User: The target is a carrier domain-containing protein from Mycobacteriales.

Target sequence: MSDTTTSTSIDVVEFLEAVTEEVARINDLDVEDIEVSLESSLVEALELDSLGILELVLCLQSRYDATIAEEDVKGSSTVQDFLELVERGRA

Starting nanobody, numbered sequentially along the chain: QVQLQESGGGLVQAGGSLRLSCAASGIIPSDAIMAWYRQTPGKQRERIAIIGSTGETAYVDSVKGRFTISRDDAKNTMYLQMNSLIPEDTAVYYCNLIQLVRGRMVDFWGRGTQVTVSS

Backbone model:
Amino acid sequence: MSDTTTSTSIDVVEFLEAVTEEVARINDLDVEDIEVSLESSLVEALELDSLGILELVLCLQSRYDATIAEEDVKGSSTVQDFLELVERGRA
Amino acid sequence: QVQLQESGGGLVQAGGSLRLSCAASGIIPSDAIMAWYRQTPGKQRERIAIIGSTGETAYVDSVKGRFTISRDDAKNTMYLQMNSLIPEDTAVYYCNLIQLVRGRMVDFWGRGTQVTVSS
Repeated sequence: MSDTTTSTSIDVVEFLEAVTEEVARINDLDVEDIEVSLESSLVEALELDSLGILELVLCLQSRYDATIAEEDVKGSSTVQDFLELVERGRA
Repeated sequence: QVQLQESGGGLVQAGGSLRLSCAASGIIPSDAIMAWYRQTPGKQRERIAIIGSTGETAYVDSVKGRFTISRDDAKNTMYLQMNSLIPEDTAVYYCNLIQLVRGRMVDFWGRGTQVTVSS
């Protein structure tokens, strides 16, 4: 791990891997059966319902030591939206 | 290491209520996420309710307004209040605890408790 750009920047590849791992766990799938990109829709592409979305948010808060407001979650539709929320919410 | 045990299941008539408990044998981390699942024979387990460490909750549509998840960290216990029960709620109910351990989210599962709703 040699990210020296900034300690506040999240590596996009690592973020996508983290989302992939969590979605696989949430939906009881194998990670190789899931494709995640920043443009992936949380509901349509990743097939998350309201519980899955909340679980993903809570897991990302734990992984990145971040706080994400509930109203911002309701306004989100893509993985990129969540990356931006995690970036804003980091302590 | 956390061990989970559900209780409070049983036979109840449609329209009735039950309260499930999930007791933890170890310390529940203050940042743990907890959930209830249910499973009917021949089907995959379904997550039905989730609660975060500061009280955030979500429910699957089929139980919204009827079921309430709660937690009492002082007692190391999570609850599921189930009201207005219908035969379709018949299932084995499992509690689940999720916590961050060395950068990974790790699941812990209870053994399950049977709920049977008679018509």

Advisor: All the structures and outcomes here are predictions from a model, with no binding measurements behind them.

User: What does Asp31→Thr do in the nanobody's CDR1?

Advisor: The calculation strongly disfavors it. Asp31 only grazes the target's Ser62, yet with threonine the model cannot place the nanobody reliably. So light a contact does not explain so large a loss, though the shape or charge of aspartate may matter to the loop. The starting design remains the baseline, the design that each candidate is built on and compared with.

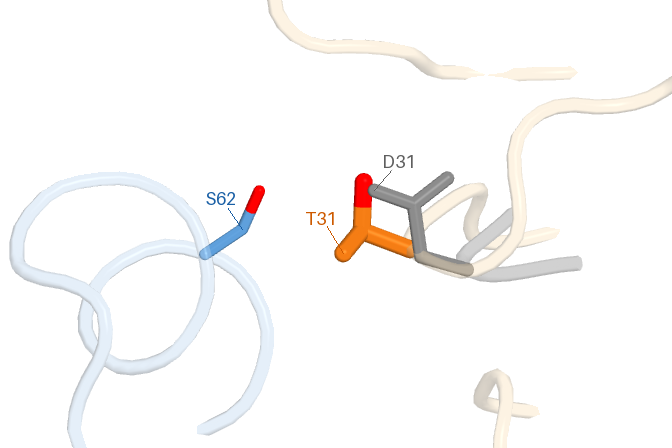
Asp31→Thr beside target Ser62, with the old side chain in gray, the new one in orange and target residues in blue. Here and below, any dashes link polar atoms that lie close in one sampled model; the description keeps to bonds found in a majority of the models.

User: What about Glu56→Met in CDR2?

Advisor: Predicted binding is improved, and this candidate becomes the baseline. Glu56 lies against the target's Leu54. Methionine keeps that contact and also reaches the target's Glu70, while the nanobody's Ile50 gains a contact with target Leu58. A flexible, nonpolar side chain probably suits the leucine surface better, and it removes a negative charge from the vicinity of Glu70.

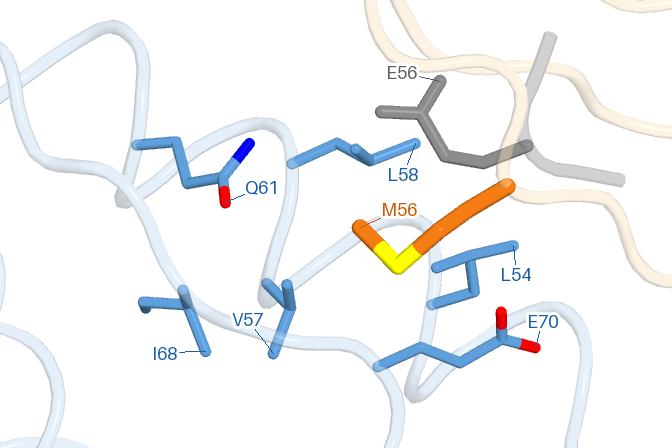
Glu56→Met with target Leu54, Val57, Leu58, Gln61, Ile68 and Glu70.

User: How does Met105→Lys fare in CDR3?

Advisor: It underperforms in silico, so methionine stays. Met105 rests against the target's Glu22, Cys59 and Ser62, and lysine trades these for a salt bridge with target Glu55. Elsewhere, the nanobody's Ala58 gains target Ser50, but its Ile33, Ile50 and Leu100 lose Cys59, Leu58 and Arg63, respectively. The new charge pair apparently cannot repay the lost packing.

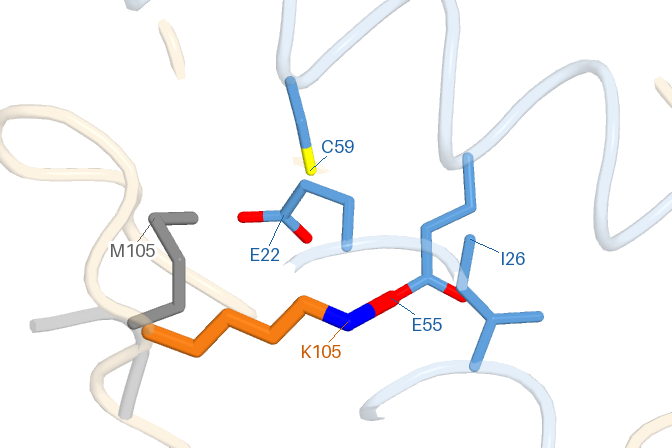
Met105→Lys with target Glu22, Ile26, Glu55 and Cys59, the old binder laid onto the new pose.

User: And Ile51→Phe in CDR2?

Advisor: The modelled interaction gets weaker, and the edit is dropped. Ile51 just brushes the target's Leu58, whereas phenylalanine makes no consistent contact. The nanobody's Ile50 also loses target Leu58, and its Leu100 loses target Ser62. The bulky ring may act indirectly, by shifting the residues that do meet the target.

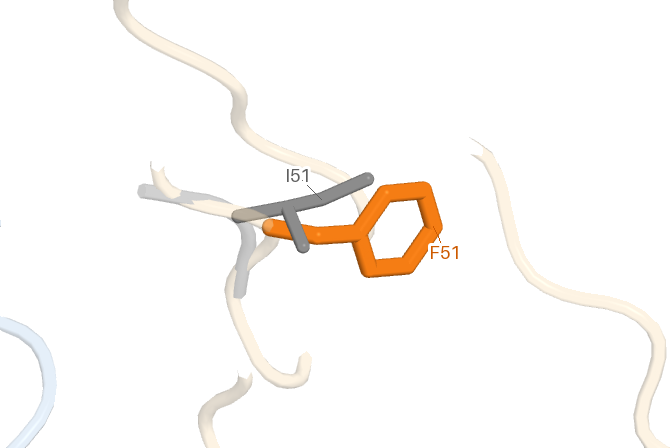
Ile51→Phe, with no target residue close enough to be drawn.

User: What happens with Ile50→Gly, one position earlier?

Advisor: Predicted binding is sharply reduced, so the baseline keeps isoleucine. Ile50 nestles against Leu51, Leu54, Glu55 and Leu58, a largely hydrophobic face of a target helix. Glycine has no side chain to cover that face, which probably explains why the model finds no dependable arrangement for the complex.

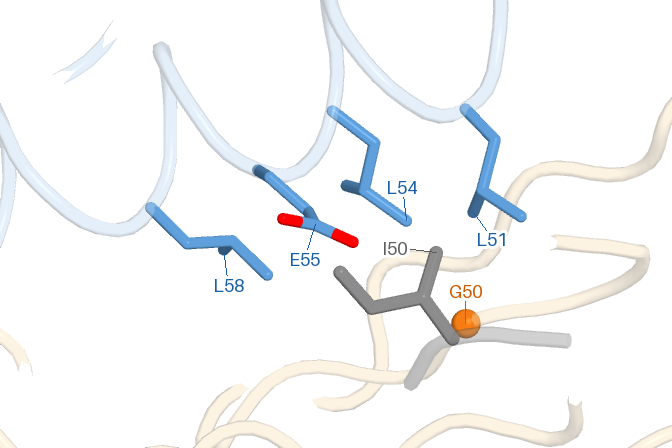
Ile50→Gly with target Leu51, Leu54, Glu55 and Leu58.

User: How does Ser53→Ala in CDR2 compare?

Advisor: Predicted binding is essentially unchanged. Neither serine nor alanine makes lasting contact with the target, so the hydroxyl seems dispensable. A hydrogen bond appears between the nanobody's Asp31 and target Ser62, but it brings no overall advantage, and the edit is not carried forward.

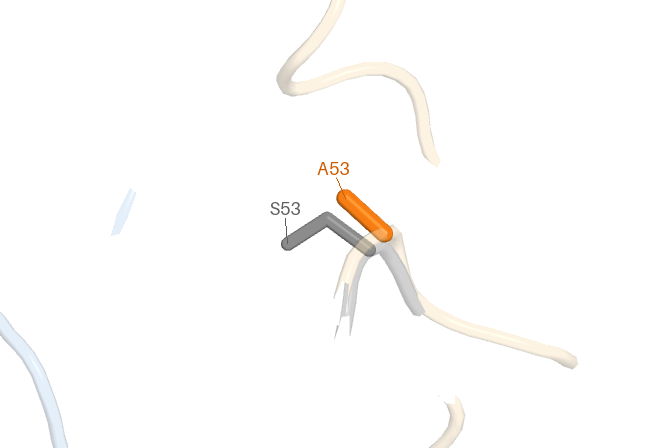
Ser53→Ala, with no target residue near enough to show.

User: What does the calculation make of Ile50→Phe?

Advisor: It disfavors the edit heavily, and isoleucine stays. The close fit of Ile50 against the target's Leu51, Leu54, Glu55 and Leu58 gives way to an uncertain placement of the nanobody. Phenylalanine is hydrophobic too, but its ring is larger and flat. Together with the glycine result, this suggests that the site needs the right size and shape as well as nonpolar character.

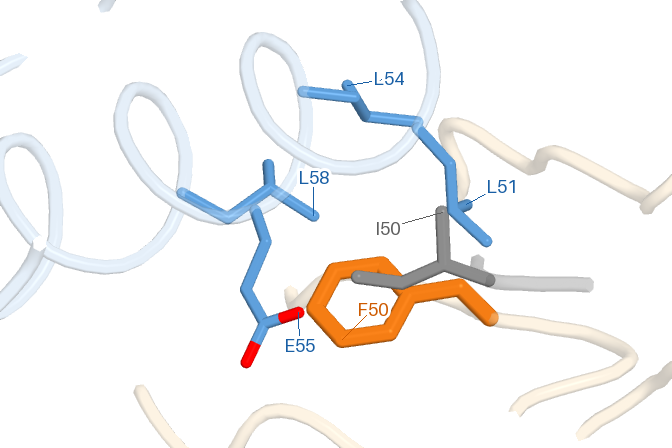
Ile50→Phe with target Leu51, Leu54, Glu55 and Leu58.

User: What is the result for Met105→Leu?

Advisor: This candidate underperforms by a wide margin in silico and is set aside. Leucine keeps the contact with target Cys59 and meets Arg25, but gives up Glu22 and Ser62. Although the two side chains are similarly hydrophobic, leucine is shorter and branched, and may be unable to follow the surface as methionine does.

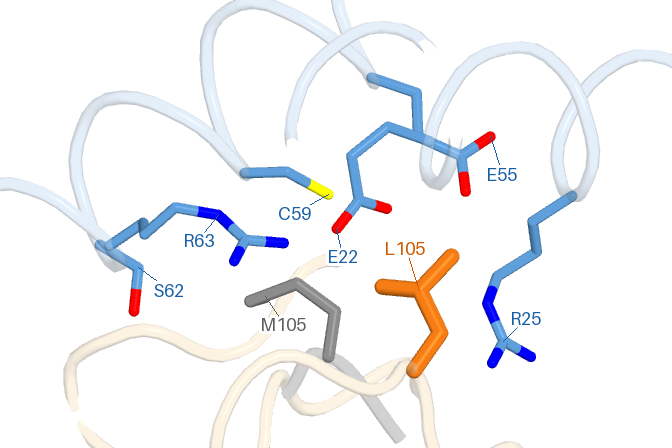
Met105→Leu with target Glu22, Arg25, Glu55, Cys59, Ser62 and Arg63.

User: And Gly52→Ile in CDR2?

Advisor: The modelled interaction gets much weaker, so glycine is retained. Gly52 makes only glancing contact with the target's Leu58, and with isoleucine there the model settles on no trustworthy complex. There may be too little room for a branched side chain, or the loop may need a backbone shape that glycine adopts more easily.

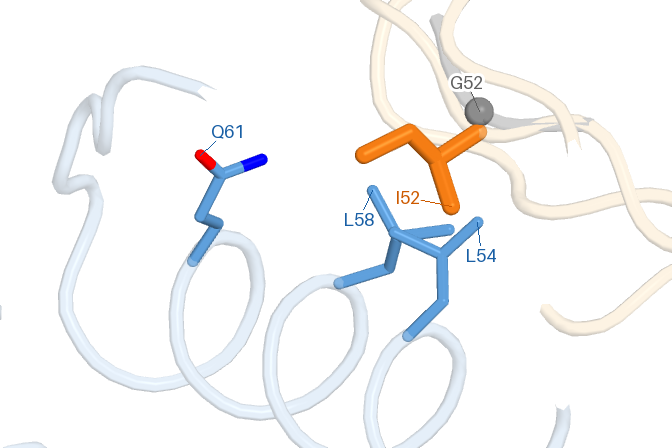
Gly52→Ile with target Leu54, Leu58 and Gln61, the variant laid onto the earlier design's pose.

User: Where does Met105→Gln come out?

Advisor: Far below the baseline in predicted binding, and it is not kept. Glutamine forms hydrogen bonds with the target's Glu22 and Arg25 and lies against Arg25, but methionine's contacts with Cys59 and Ser62 are gone. It is unbranched and nearly as long as methionine, so its polar tip is the likely difficulty. Exposed hydrogen bonds compete with water and may be a poor exchange for nonpolar packing.

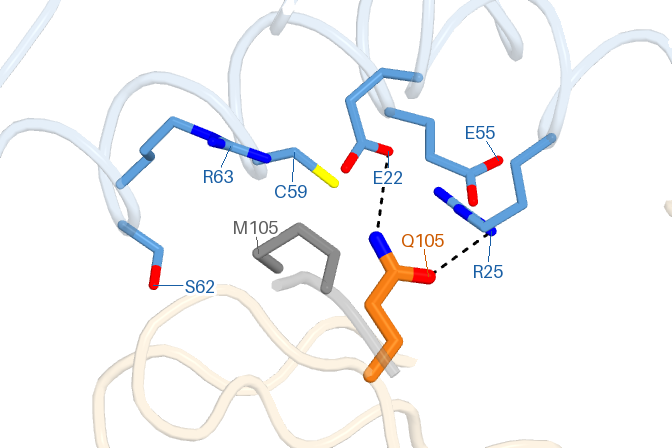
Met105→Gln with target Glu22, Arg25, Glu55, Cys59, Ser62 and Arg63.

User: What follows from Met56→Leu?

Advisor: Predicted binding is reduced, and Met56 stays. Leucine touches the same target residues, Leu54 and Glu70, so the differences lie elsewhere. The nanobody's Ile50 loses target Leu51 and its Leu100 loses target Ser62. Meanwhile, its Asp31 gains a hydrogen bond to Ser62, its Gly103 backbone bonds to Arg63, and its Met105 meets Arg25. The branched side chain may nudge the nanobody into a less favorable fit despite those gains.

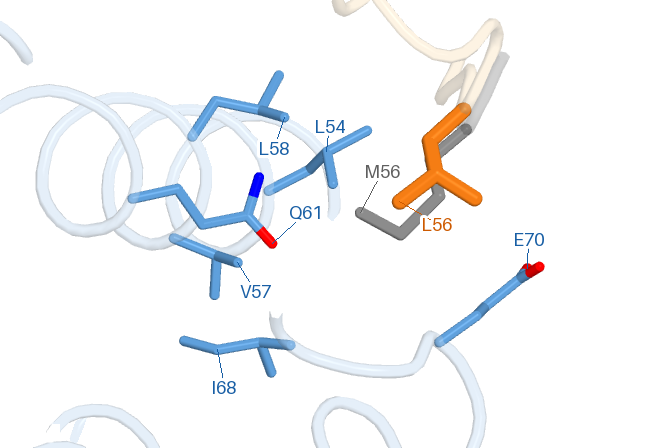
Met56→Leu with target Leu54, Val57, Leu58, Gln61, Ile68 and Glu70.

User: How about Met105→Val?

Advisor: The calculation disfavors it, leaving the baseline as it is. Valine touches only the target's Arg25, in place of Glu22, Cys59 and Ser62, probably because it lacks methionine's reach. The nanobody's Ile33 also loses target Cys59, its Ile50 loses target Leu58, and its Asp107 loses a salt bridge with Arg25. The contacts do not explain why valine costs less than leucine does here.

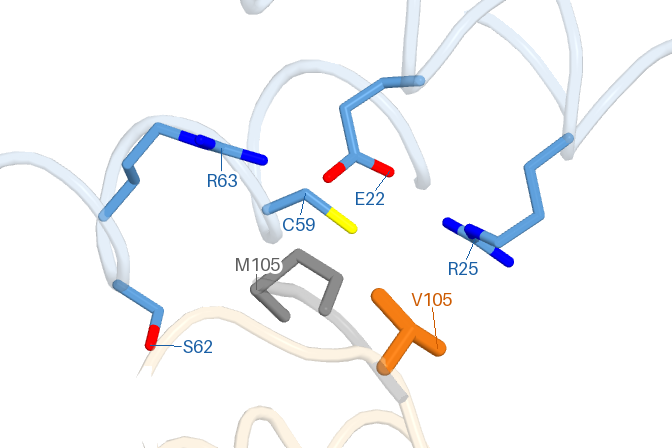
Met105→Val with target Glu22, Arg25, Cys59, Ser62 and Arg63.

User: What effect does Thr57→Ser have in CDR2?

Advisor: It performs about level with the baseline in silico and is not adopted. Both residues merely skim the target's Leu54, so threonine's methyl group seems to add little. Around target Ser62, the nanobody's Asp31 gains a hydrogen bond while its Leu100 and Met105 lose contact, with no clear net effect.

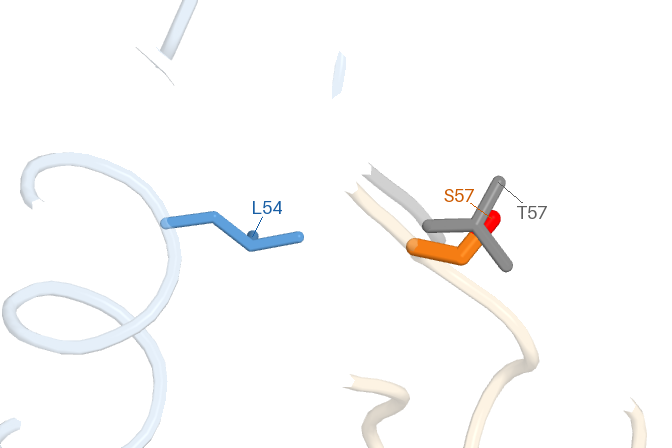
Thr57→Ser beside target Leu54.

User: What does Ile50→His give?

Advisor: A much weaker modelled interaction, so Ile50 remains. Where isoleucine covers the target's Leu51, Leu54, Glu55 and Leu58, histidine leaves the binding geometry unresolved. Its polar ring is probably a poor match for the leucines, even with an acidic residue nearby. As with glycine and phenylalanine, the result points to a need for compact, aliphatic bulk.

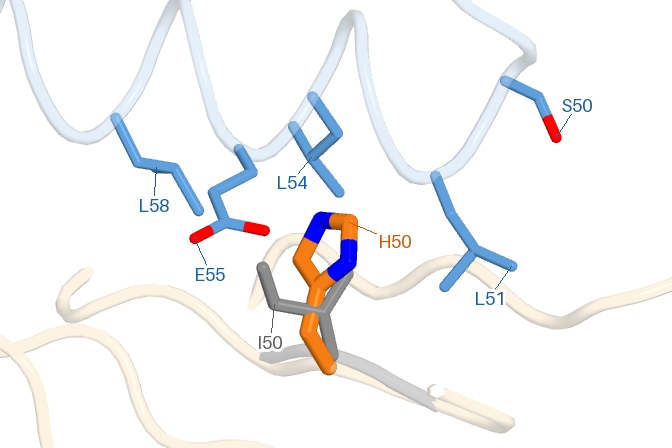
Ile50→His with target Ser50, Leu51, Leu54, Glu55 and Leu58, the variant laid onto the earlier design's pose.

User: And if the edit is Met56→Tyr?

Advisor: Predicted binding falls steeply, and methionine is kept. Met56 lies against the target's Leu54 and Glu70, but with tyrosine the model offers no reliable complex from which to read contacts. A rigid ring may be too large for this spot. Given the leucine result as well, the position appears to prefer a slender, flexible, uncharged chain.

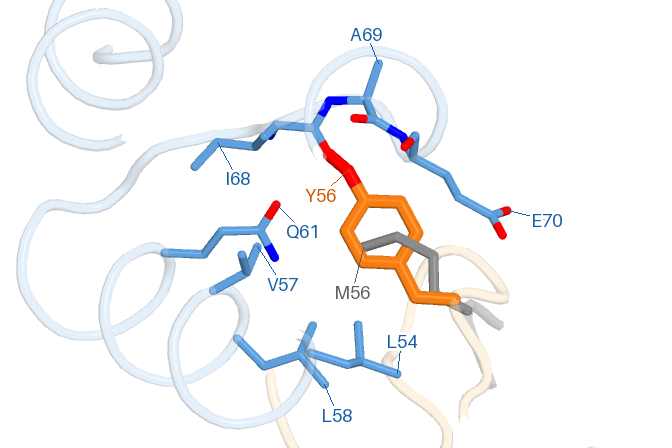
Met56→Tyr with target Leu54, Val57, Leu58, Gln61, Ile68, Ala69 and Glu70.

User: How does Pro29→Ser do in CDR1?

Advisor: It outperforms the baseline by a wide margin in silico and takes its place. Neither proline nor serine has a persistent contact with the target. Nearby, the nanobody's Asp31 now both hydrogen-bonds to target Ser62 and sits snugly against it, while its Leu100 loses that residue. Removing proline's backbone constraint may let CDR1 settle into a better shape. The hydrogen bond alone is unlikely to explain the gain, since it also appears in candidates that bring no predicted improvement.

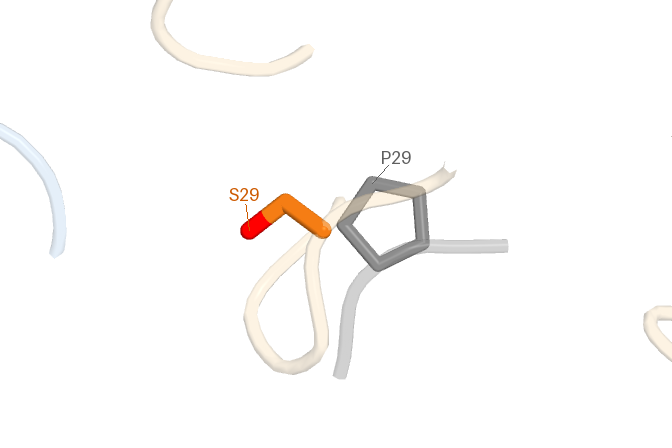
Pro29→Ser, with no target residue within drawing range.

User: What about Ile98→Pro in CDR3?

Advisor: This edit is strongly disfavored by the calculation and is discarded. Ile98 presses against the target's Glu55, whereas proline only grazes Glu55 and Arg25. The nanobody's Met105 gains target Arg25 but loses Ser62, and its framework Arg47 gains a hydrogen bond to the backbone of target Ile26. Proline offers less reach and has no backbone amide hydrogen, so it may both loosen the packing and distort the base of CDR3.

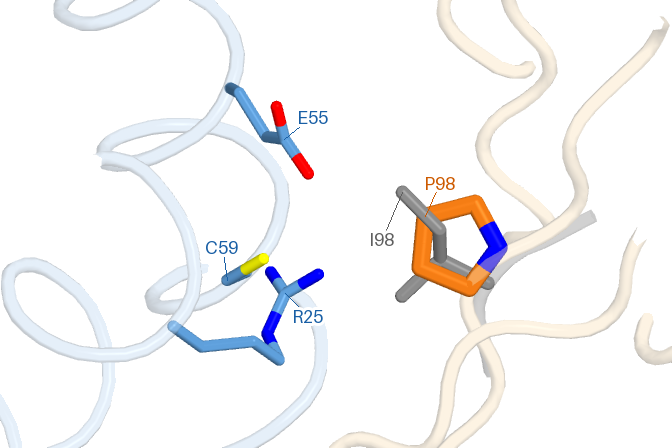
Ile98→Pro with target Arg25, Glu55 and Cys59.

User: And Ile33→Pro in CDR1?

Advisor: The modelled interaction stays about the same, and the baseline keeps isoleucine. Ile33 contacts the target's Leu58 and Cys59, while proline retains only Leu58. Its nonpolar ring seems to cover that leucine well enough, and the Cys59 contact appears dispensable at this position.

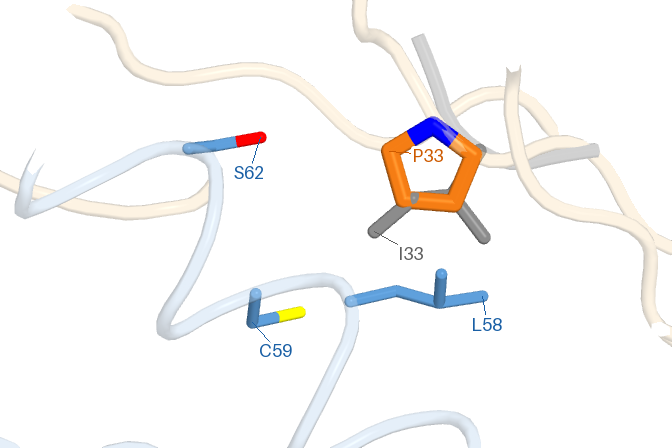
Ile33→Pro with target Leu58, Cys59 and Ser62.

User: Which design is best overall?

Advisor: The one carrying Pro29→Ser/Glu56→Met. It far outperforms the starting nanobody in silico, and its interface is predicted with confidence.

Final sequence: QVQLQESGGGLVQAGGSLRLSCAASGIISSDAIMAWYRQTPGKQRERIAIIGSTGMTAYVDSVKGRFTISRDDAKNTMYLQMNSLIPEDTAVYYCNLIQLVRGRMVDFWGRGTQVTVSS

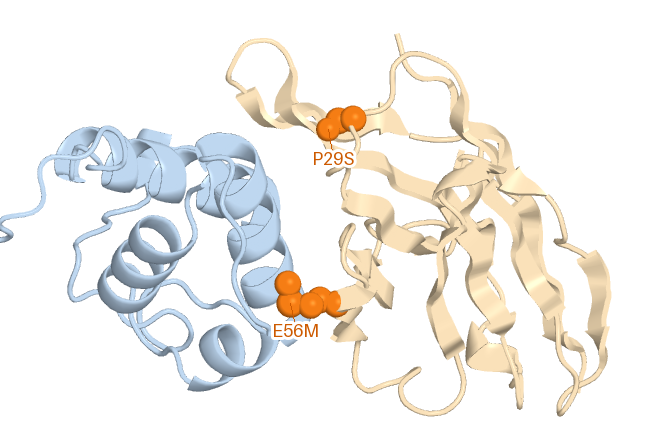
The whole final complex, with the target in pale blue, the binder in pale orange and the side chains that differ from the start as orange spheres.

User: What does this target want from a binder?

Advisor: The predictions favor closely fitted nonpolar side chains over the target's Leu51, Leu54 and Leu58. The nanobody's Ile50 is central to that patch, flanked by Ala58 and by position 33, where isoleucine and proline both serve. Flexible methionine is preferred at nanobody position 56, against target Leu54 and Glu70, and at 105, against target Glu22, Cys59, Ser62 and Arg63. The nanobody's Ile98 adds packing against target Glu55, and its Leu100 against Arg63.

Around that packing, the final model pairs opposite charges: nanobody Arg47 with target Asp49 and Glu55, Arg104 with target Glu21, and Asp107 with target Arg25, although Asp107 also lies near the like-charged Glu55. No edit tests those residues directly. In CDR1, the predictions favor aspartate over threonine at 31, facing target Ser62, and serine over proline at 29, probably for the loop's shape.

They disfavor glycine or aromatic rings at nanobody position 50, added bulk at 51 and 52, glutamate, leucine or tyrosine at 56, proline at 98, and branched or polar replacements at 105. At that last position especially, neither a new salt bridge nor new hydrogen bonds are predicted to make up for the fit of methionine.